# Nanobody recognition of a putative bacterial pre-16S rRNA nuclease

The target was a putative bacterial pre-16S rRNA nuclease, with this sequence: MQEQPRILALDVGTKTIGVAVSDPLGITAQAVETIRRQSVTQDLAQLQRLVQLYNPERFVVGYPLSMSGAPGPQAQFVETFVEHLRGLELPIDYIDERLTTKQAATALIATGMRRDKRKAVIDQQAAVLILQSYLDRRSRRQAAPDAHQEP

The starting binder was a nanobody (VHH): QVQLQESGGGLVQAGGSLKLSCTASGLIGSILQKGWFRQIARKKREFVASITRIGSRTNYLDSVKGRFIISRDDAKNTLYLQMNSLKPEDTAVYYCAAGAIESTDNDPEYFDYWGQGTQVTVSS

This is the structural model for those sequences.
């Protein structure tokens, strides 16, 4: 079994931070927890606990973009939090999150899930979808060992 | 889907300058990072420069720092590479690249879209 360094993905909201982690093989994203935000100091302490538990190589943070390419309405909020997150001294990658959250909501509506349950599941699932998108992109690149592979 | 088109390559004498352009079209809204890579025949593509969307942070290959300047014009969806004090060692095919992940790693694996390349030849 070849274990890979772990990756922690964050869905940073105004009231919560959704957290996901890569499995030990680096193939699937797994839900970890949802942190209820208190203060920046308390939020970072919770994330530091998760860093100690999983020993990740990096954070992946969802970034809200509009379809026009401008930062979305919550972009400033995410950027402000990420500047504090840099104090934990791990690399931080961004990836577009807006389509993953919308995809999760659409799928849950199709199953007939009640609105209140959908919100709770969406909050937990957004970090998973962010991380799974990241892992899928890395896996596709790593499966092509020739650096000049063209479309 | 994103399409990238380079222009501005050519032949130049050592010490001279060239400015490369790369125009992006298609579904560009998810692009978080753009860059330039170069390839000498039968070698791996080498990172040259990048610029992030968030904060406009730039990064350069050490051997081109101070000589090359990456910039962008968001209104024209165009990426530029100003290449000054060119050396014969800079001779390569230059590729424009764009990715949906902003990363501190400048590995070509973080870039999803690539142009067809433009030849830069620096004569001594």
């Amino acid at each position: 079994m070849q274990e890979q360094p772990r990756i922690l993905a964050l869905d940073v909201g105004t009231k919560t931070i959704g957290v996901a982690v890569s499995d030990p093989l680096g193939i699937t994203a797994q839900a970890v927890e949802t942190i209820r935000r208190q203060s920046v100091t308390q939020d970072l302490a919770q994330l530091q606990r998760l860093v100690q538990l999983y020993n990740p190589e990096r954070f992946v943070v969802g970034y809200p973009l509009s379809m026009s390419g401008a930062p979305g309405p919550q972009a400033q909020f995410v950027e402000t939090f990420v500047e504090h997150l840099r104090g934990l001294e791990l690399p931080i990658d961004y990836i577009d999150e807006r389509l993953t959250t919308k995809q999760a909501a659409t799928a849950l509506i199709a199953t007939g899930m009640r609105r209140d349950k959908r919100k709770a599941v969406i909050d937990q699932q957004a970090a998973v979808l962010i991380l799974q998108s990241y892992l899928d992109r890395r896996s596709r690149r790593q499966a092509a060992p020739d650096a000049h592979q063209e479309p | 889907q994103v399409q990238l088109q380079e222009s501005g390559g050519g032949l130049v004498q050592a010490g001279g300058s060239l400015k490369l352009s790369c125009t992006a079209s298609g579904l560009i809204g998810s692009i978080l990072q753009k860059g330039w890579f170069r390839q000498i025949a039968r070698k791996k593509r080498e990172f040259v420069a990048s610029i992030t969307r968030i904060g406009s942070r730039t990064n350069y290959l050490d051997s081109v720092k101070g000589r090359f300047i990456i910039s962008r014009d968001d209104a024209k969806n165009t990426l530029y590479l100003q290449m000054n004090s060119l050396k014969p060692e800079d001779t390569a095919v230059y590729y424009c690249a764009a990715g949906a992940i902003e990363s501190t790693d400048n590995d070509p694996e973080y870039f999803d879209y690539w142009g067809q390349g433009t030849q830069v030849t620096v004569s001594s």

The site centered on a target strand running from Ile92 to Asp96, bordered by the Leu65–Gly69 loop and by helices bearing Glu79, Arg86, Tyr134, Arg137 and Arg141. All structures and binding effects described here were computed, not measured.

Numbering is sequential along each chain and follows no antibody scheme. Every replacement was made in the nanobody, on the best design so far, called the current lead.

## 1. Gly29 to Asn and Glu102 to Gln

Gly29, in CDR1, grazed target Leu65, Gly69 and Arg98. Glu102, in CDR3, lay against target Tyr94, and their backbones shared a hydrogen bond.

The variant was predicted to bind far more tightly than the starting design and became the current lead. Asn29 packed on target Gly69, while Gln102 kept both Tyr94 contacts. Binder Thr104 gained a backbone hydrogen bond to target Asp93, and binder Tyr110 met target Tyr134, although Ile101 left Asp93. Added loop contact or removal of a charge may have helped.

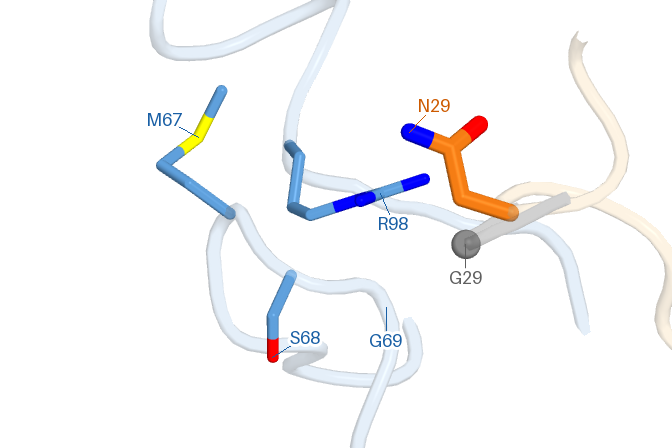
Gly29 to Asn beside target Met67, Ser68, Gly69 and Arg98, with the old side chain gray, the new one orange and target residues blue. The close-ups each come from a single predicted structure, whose polar contacts are dashed; the description keeps to bonds found in a majority of the models.

## 2. Leu32 to Ala and Ala100 to Met

Leu32, in CDR1, packed on target Tyr94 and Ile95. Ala100, in CDR3, only brushed that strand and Arg137.

In the predictions, this pair fell far short of the current lead. Met100 reached target Arg137, but Ala32 had no stable contact. Losing leucine's hydrophobic cover of the strand was a plausible cause.

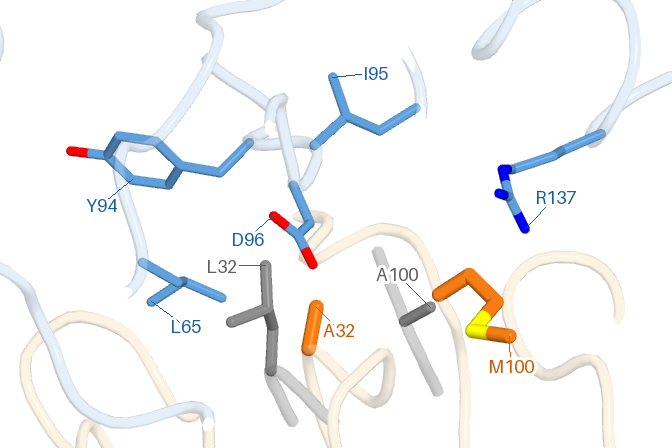
Leu32 to Ala and Ala100 to Met near target Tyr94, Ile95 and Arg137.

## 3. Thr104 to Phe and Asp112 to Ser

In CDR3, Thr104 made a backbone hydrogen bond to target Asp93, and Asp112 formed a salt bridge with target Arg137.

These replacements weakened predicted affinity. Phe104 and Ser112 kept only marginal contacts. Binder Tyr110 gained packing on target Arg138, apparently too little to offset the two lost polar interactions.

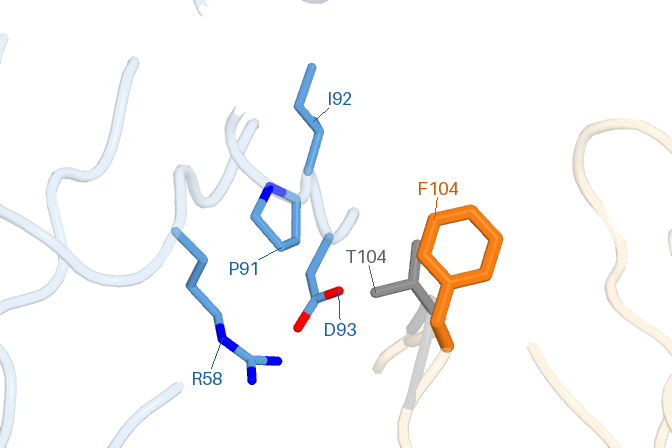
Thr104 to Phe near target Arg58, Pro91, Ile92 and Asp93.

## 4. Asn29 to His and Ile54 to Pro

Asn29 rested on target Gly69. Ile54, in CDR2, packed against target Tyr63, Glu79 and Tyr94.

Computed affinity showed a steep decline from the current lead. His29 made a backbone hydrogen bond to target Arg98. Pro54 retained both tyrosines but lost Glu79, and binder Tyr110 left target Tyr134. Proline's short reach and constrained backbone may have suited this surface poorly.

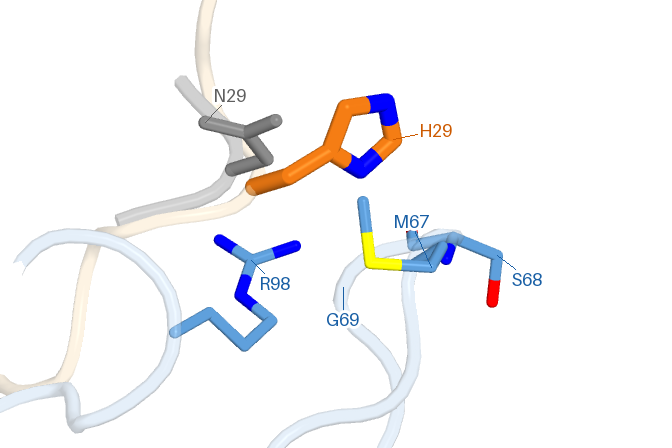
Asn29 to His beside target Met67, Ser68, Gly69 and Arg98.

## 5. Asn29 to His and Asp112 to Ala

Asn29 touched target Gly69, while Asp112 paired with target Arg137.

The variant was expected to bind less tightly than the current lead. His29 packed on target Ser68 and Gly69 and hydrogen-bonded to the Ser68 backbone, but Ala112 had no lasting contact. As in variant 3, loss of the salt bridge was a likely contributor.

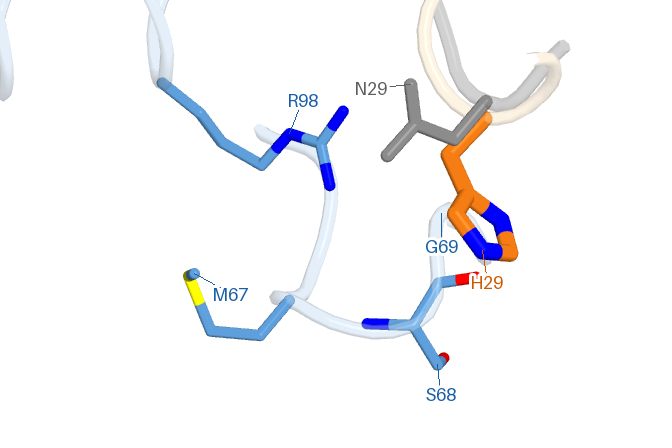
Asn29 to His with target Met67, Ser68, Gly69 and Arg98.

## 6. Ile54 to Phe and Ser103 to Arg

Ile54 contacted target Tyr63, Glu79 and Tyr94. Ser103, in CDR3, hydrogen-bonded to target Asp93.

The pair underperformed the current lead in modelled binding. Phe54 kept target Tyr63 but traded Glu79 and Tyr94 for Leu65, Ala70 and Pro71. Arg103 formed a salt bridge with target Asp93 and a hydrogen bond to Tyr134, yet approached the like-charged Arg58. That repulsion or the shifted packing could have outweighed the gains.

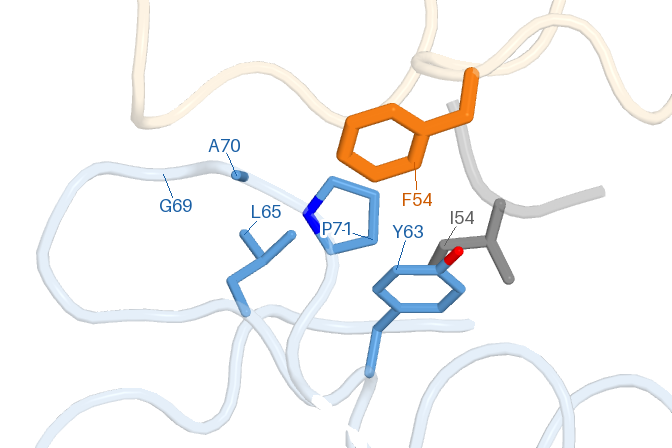
Ile54 to Phe near target Tyr63, Leu65, Ala70 and Pro71, with the old binder laid onto the new pose.

## 7. Arg53 to Lys and Asn106 to Thr

Arg53, in CDR2, hydrogen-bonded to the backbone of target Gly69. Asn106, in CDR3, had no consistent target contact.

The replacements improved predicted affinity, and the variant became the current lead. Lys53 preserved the hydrogen bond, and Thr106 stayed clear of the target. Binder Ile101 regained target Asp93, while Thr104 lost its bond to Asp93 and Tyr110 left Tyr134. These contacts did not explain the gain.

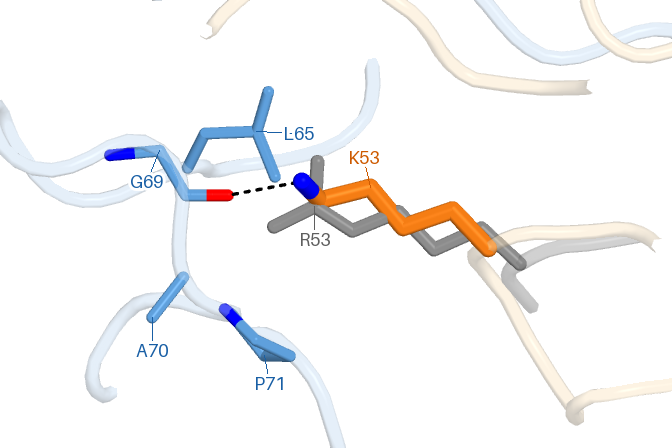
Arg53 to Lys beside target Leu65, Gly69, Ala70 and Pro71.

## 8. Ser103 to Tyr and Asp112 to Val

Ser103 bonded to target Asp93. In this lead, Asp112 only skirted target Arg137 and Arg141.

The computed result was a large decline, and no reliable binding arrangement emerged. Tyrosine may have been too bulky for serine's place, while valine removed a negative charge near two arginines.

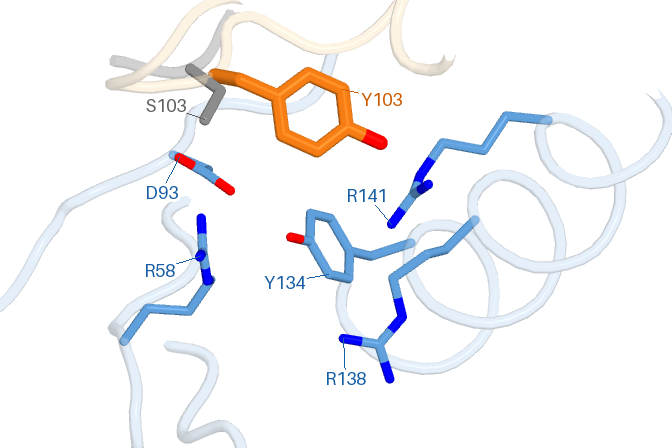
Ser103 to Tyr near target Arg58, Asp93, Tyr134 and Arg141.

## 9. Asn29 to Tyr and Ile101 to Leu

Asn29 now packed on target Ser68 and Gly69 and bonded to the Ser68 backbone. Ile101, in CDR3, contacted target Asp93, Ile95, Tyr134 and Arg137.

This variant was predicted to bind far less tightly than the current lead, and its placement on the target was uncertain. A large ring beside the loop or altered branching at position 101 might have spoiled the fit.

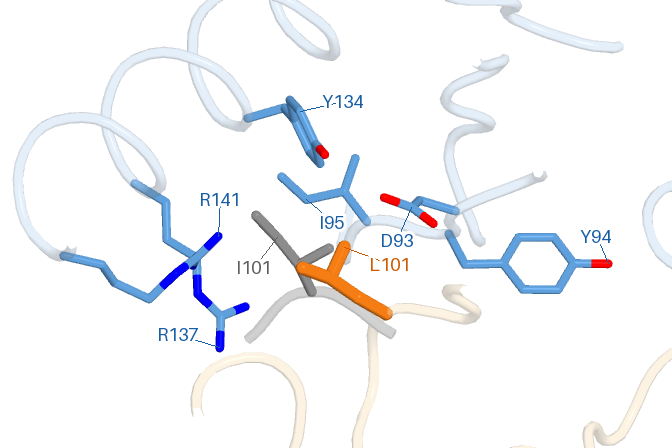
Ile101 to Leu among target Asp93, Ile95, Tyr134 and Arg137.

## 10. Asn29 to Gly and Phe111 to Tyr

Asn29 engaged target Ser68 and Gly69, whereas Phe111, in CDR3, hardly reached target Arg141.

The pair roughly matched the current lead in predicted binding and was not carried forward. Gly29 gave up the hydrogen bond and packing, and Tyr111 remained peripheral. Asn29 therefore seemed dispensable, hinting that Gln102 had mattered more in variant 1, although neither was tested alone.

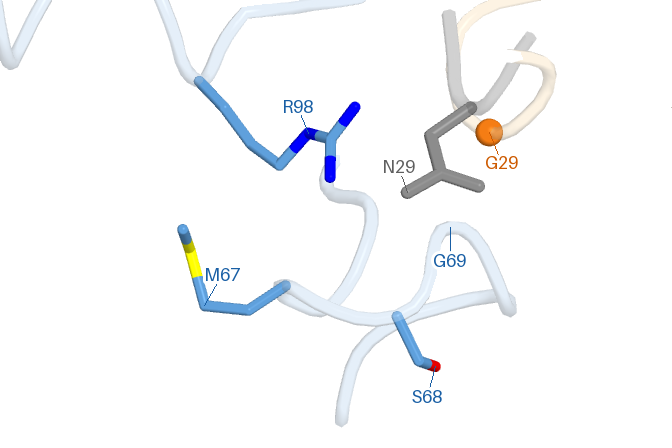
Asn29 to Gly beside target Met67, Ser68, Gly69 and Arg98.

## 11. Ile101 to Ala and Thr104 to Arg

Ile101 spanned target Asp93, Ile95, Tyr134 and Arg137. Thr104 lay loosely by target Pro91 and Asp93.

These replacements greatly weakened modelled affinity. Ala101 retained only Tyr134, and Arg104 pressed against target Arg86, another positive residue. Lost packing and charge repulsion were both credible causes.

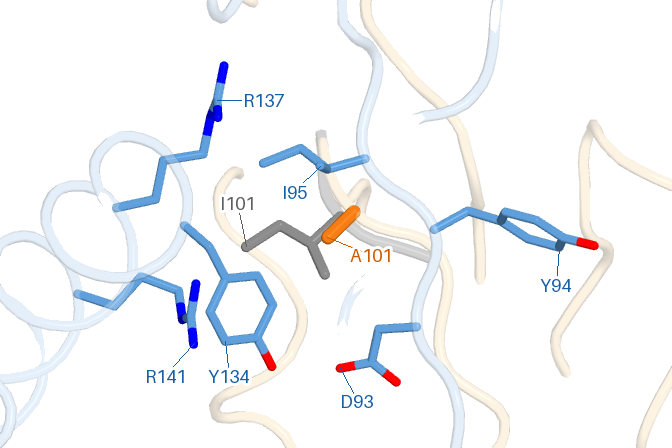
Ile101 to Ala among target Asp93, Ile95, Tyr134 and Arg137.

## 12. Ala100 to Leu and Thr104 to Pro

Ala100 by now packed on target Arg137, while Thr104 had only slight contact with target Pro91 and Asp93.

Predicted affinity improved, making this variant the current lead. Leu100 packed on Arg137, Pro104 touched the strand lightly, and binder Tyr110 gained a hydrogen bond to target Tyr134. Leucine may have covered more of arginine's aliphatic stem, and proline may have steadied CDR3.

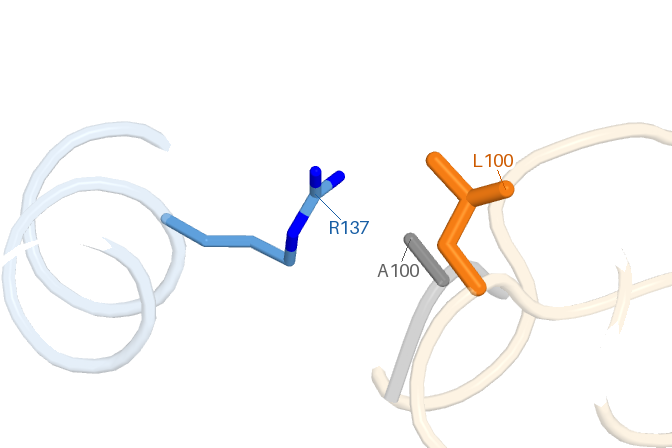
Ala100 to Leu beside target Arg137.

## 13. Gly55 to Arg and Gln102 to Arg

Gly55, in CDR2, grazed target Glu79. Gln102 packed on target Tyr94 and shared a backbone hydrogen bond with it.

The variant was expected to bind much less tightly than the current lead. Arg55 made only glancing contacts. Arg102 kept Tyr94 and formed a salt bridge with target Glu79, but came near target Arg86, and binder Ile54 lost Tyr94. With both charges nearby on the target, a neutral residue may have fitted position 102 best.

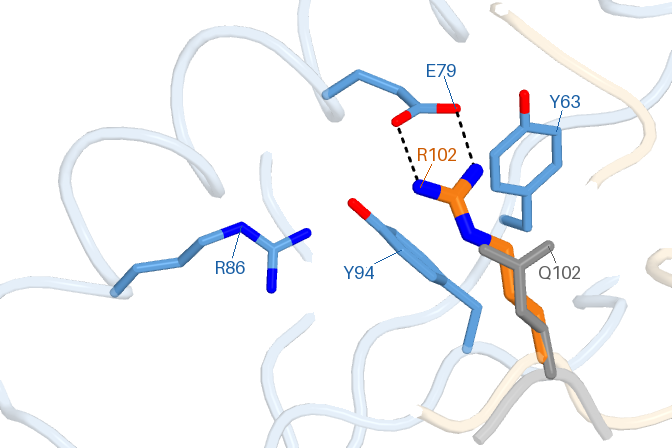
Gln102 to Arg among target Tyr63, Glu79, Arg86 and Tyr94.

## 14. Ser103 to Thr and Phe111 to Tyr

Ser103 hydrogen-bonded to target Asp93, and Phe111 sat at the fringe of target Arg141.

The pair fell well below the current lead in computed binding. Thr103 kept its hydrogen bond, but Tyr111 made no persistent contact, and binder Tyr110 lost its bond to target Tyr134. Since variant 10 had tolerated Tyr111, threonine's extra methyl group was the stronger suspect, though the contacts did not account for so large a drop.

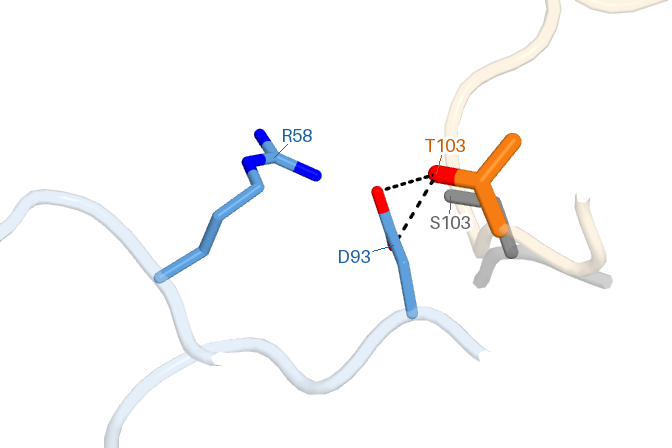
Ser103 to Thr near target Arg58 and Asp93.

## 15. Ser30 to Trp and Gln102 to Arg

Ser30, in CDR1, hydrogen-bonded to target Asp96 and Arg98. Gln102 lay against target Tyr94.

These replacements sharply weakened predicted affinity and left no dependable model of the complex. Tryptophan probably could not reproduce serine's compact bonding, but Arg102 had also appeared in an earlier large decline, so the blame remained uncertain.

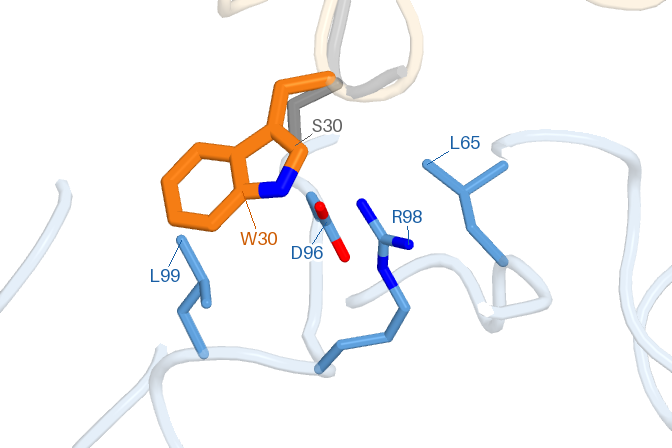
Ser30 to Trp near target Asp96 and Arg98, with the variant laid onto the earlier design's pose.

## 16. Leu32 to Asp and Pro108 to Gly

Leu32 covered target Tyr94 and Ile95. Pro108, in CDR3, made no regular target contact.

Modelled affinity declined steeply from the current lead. Neither new residue held a contact. Binder Ile31 gained packing on target Tyr63, Leu65 and Asp96, but binder Ser30 lost its bond to target Arg98. A carboxylate probably suited the hydrophobic patch poorly, and glycine may have loosened CDR3.

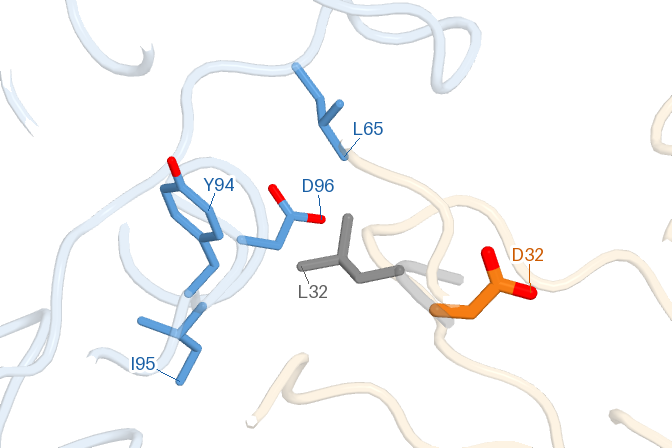
Leu32 to Asp near target Leu65, Tyr94, Ile95 and Asp96.

## The final design and the target's preferences

Variant 12 was the best design overall, with a confidently modelled interface and far stronger predicted binding than the start. It carried Asn29, Lys53, Leu100, Gln102, Pro104 and Thr106.

Its sequence was: QVQLQESGGGLVQAGGSLKLSCTASGLINSILQKGWFRQIARKKREFVASITKIGSRTNYLDSVKGRFIISRDDAKNTLYLQMNSLKPEDTAVYYCAAGLIQSPDTDPEYFDYWGQGTQVTVSS

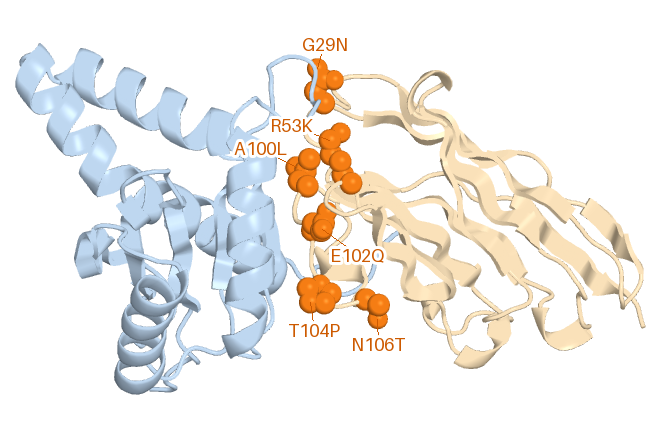
The whole final complex, with the target pale blue, the binder pale orange and side chains that differ from the start as orange spheres.

Because replacements came in pairs, individual preferences remained inferences. The predictions favored aliphatic side chains around the central strand: binder Leu32 on target Tyr94 and Ile95, Ile54 on Tyr63, Glu79 and Tyr94, and Ile101 between the strand and the Tyr134–Arg137 helix. Leu100 on target Arg137 and Pro104 beside the strand were favored together.

Among polar binder residues, the predictions favored neutral Gln102 along target Tyr94, small Ser103 at Asp93 and Ser30 at Asp96 and Arg98. Binder Asp112 complemented target Arg137 and Arg141, while Lys53 bonded to the Gly69 backbone. Position 29 appeared to accept either asparagine or glycine.

The changes to avoid, on these predictions, were shrinking or reshaping the aliphatic residues at binder positions 32, 54 and 101, enlarging either serine, removing the charge at 112, and placing arginine near target Arg58 or Arg86, even where it gained a salt bridge.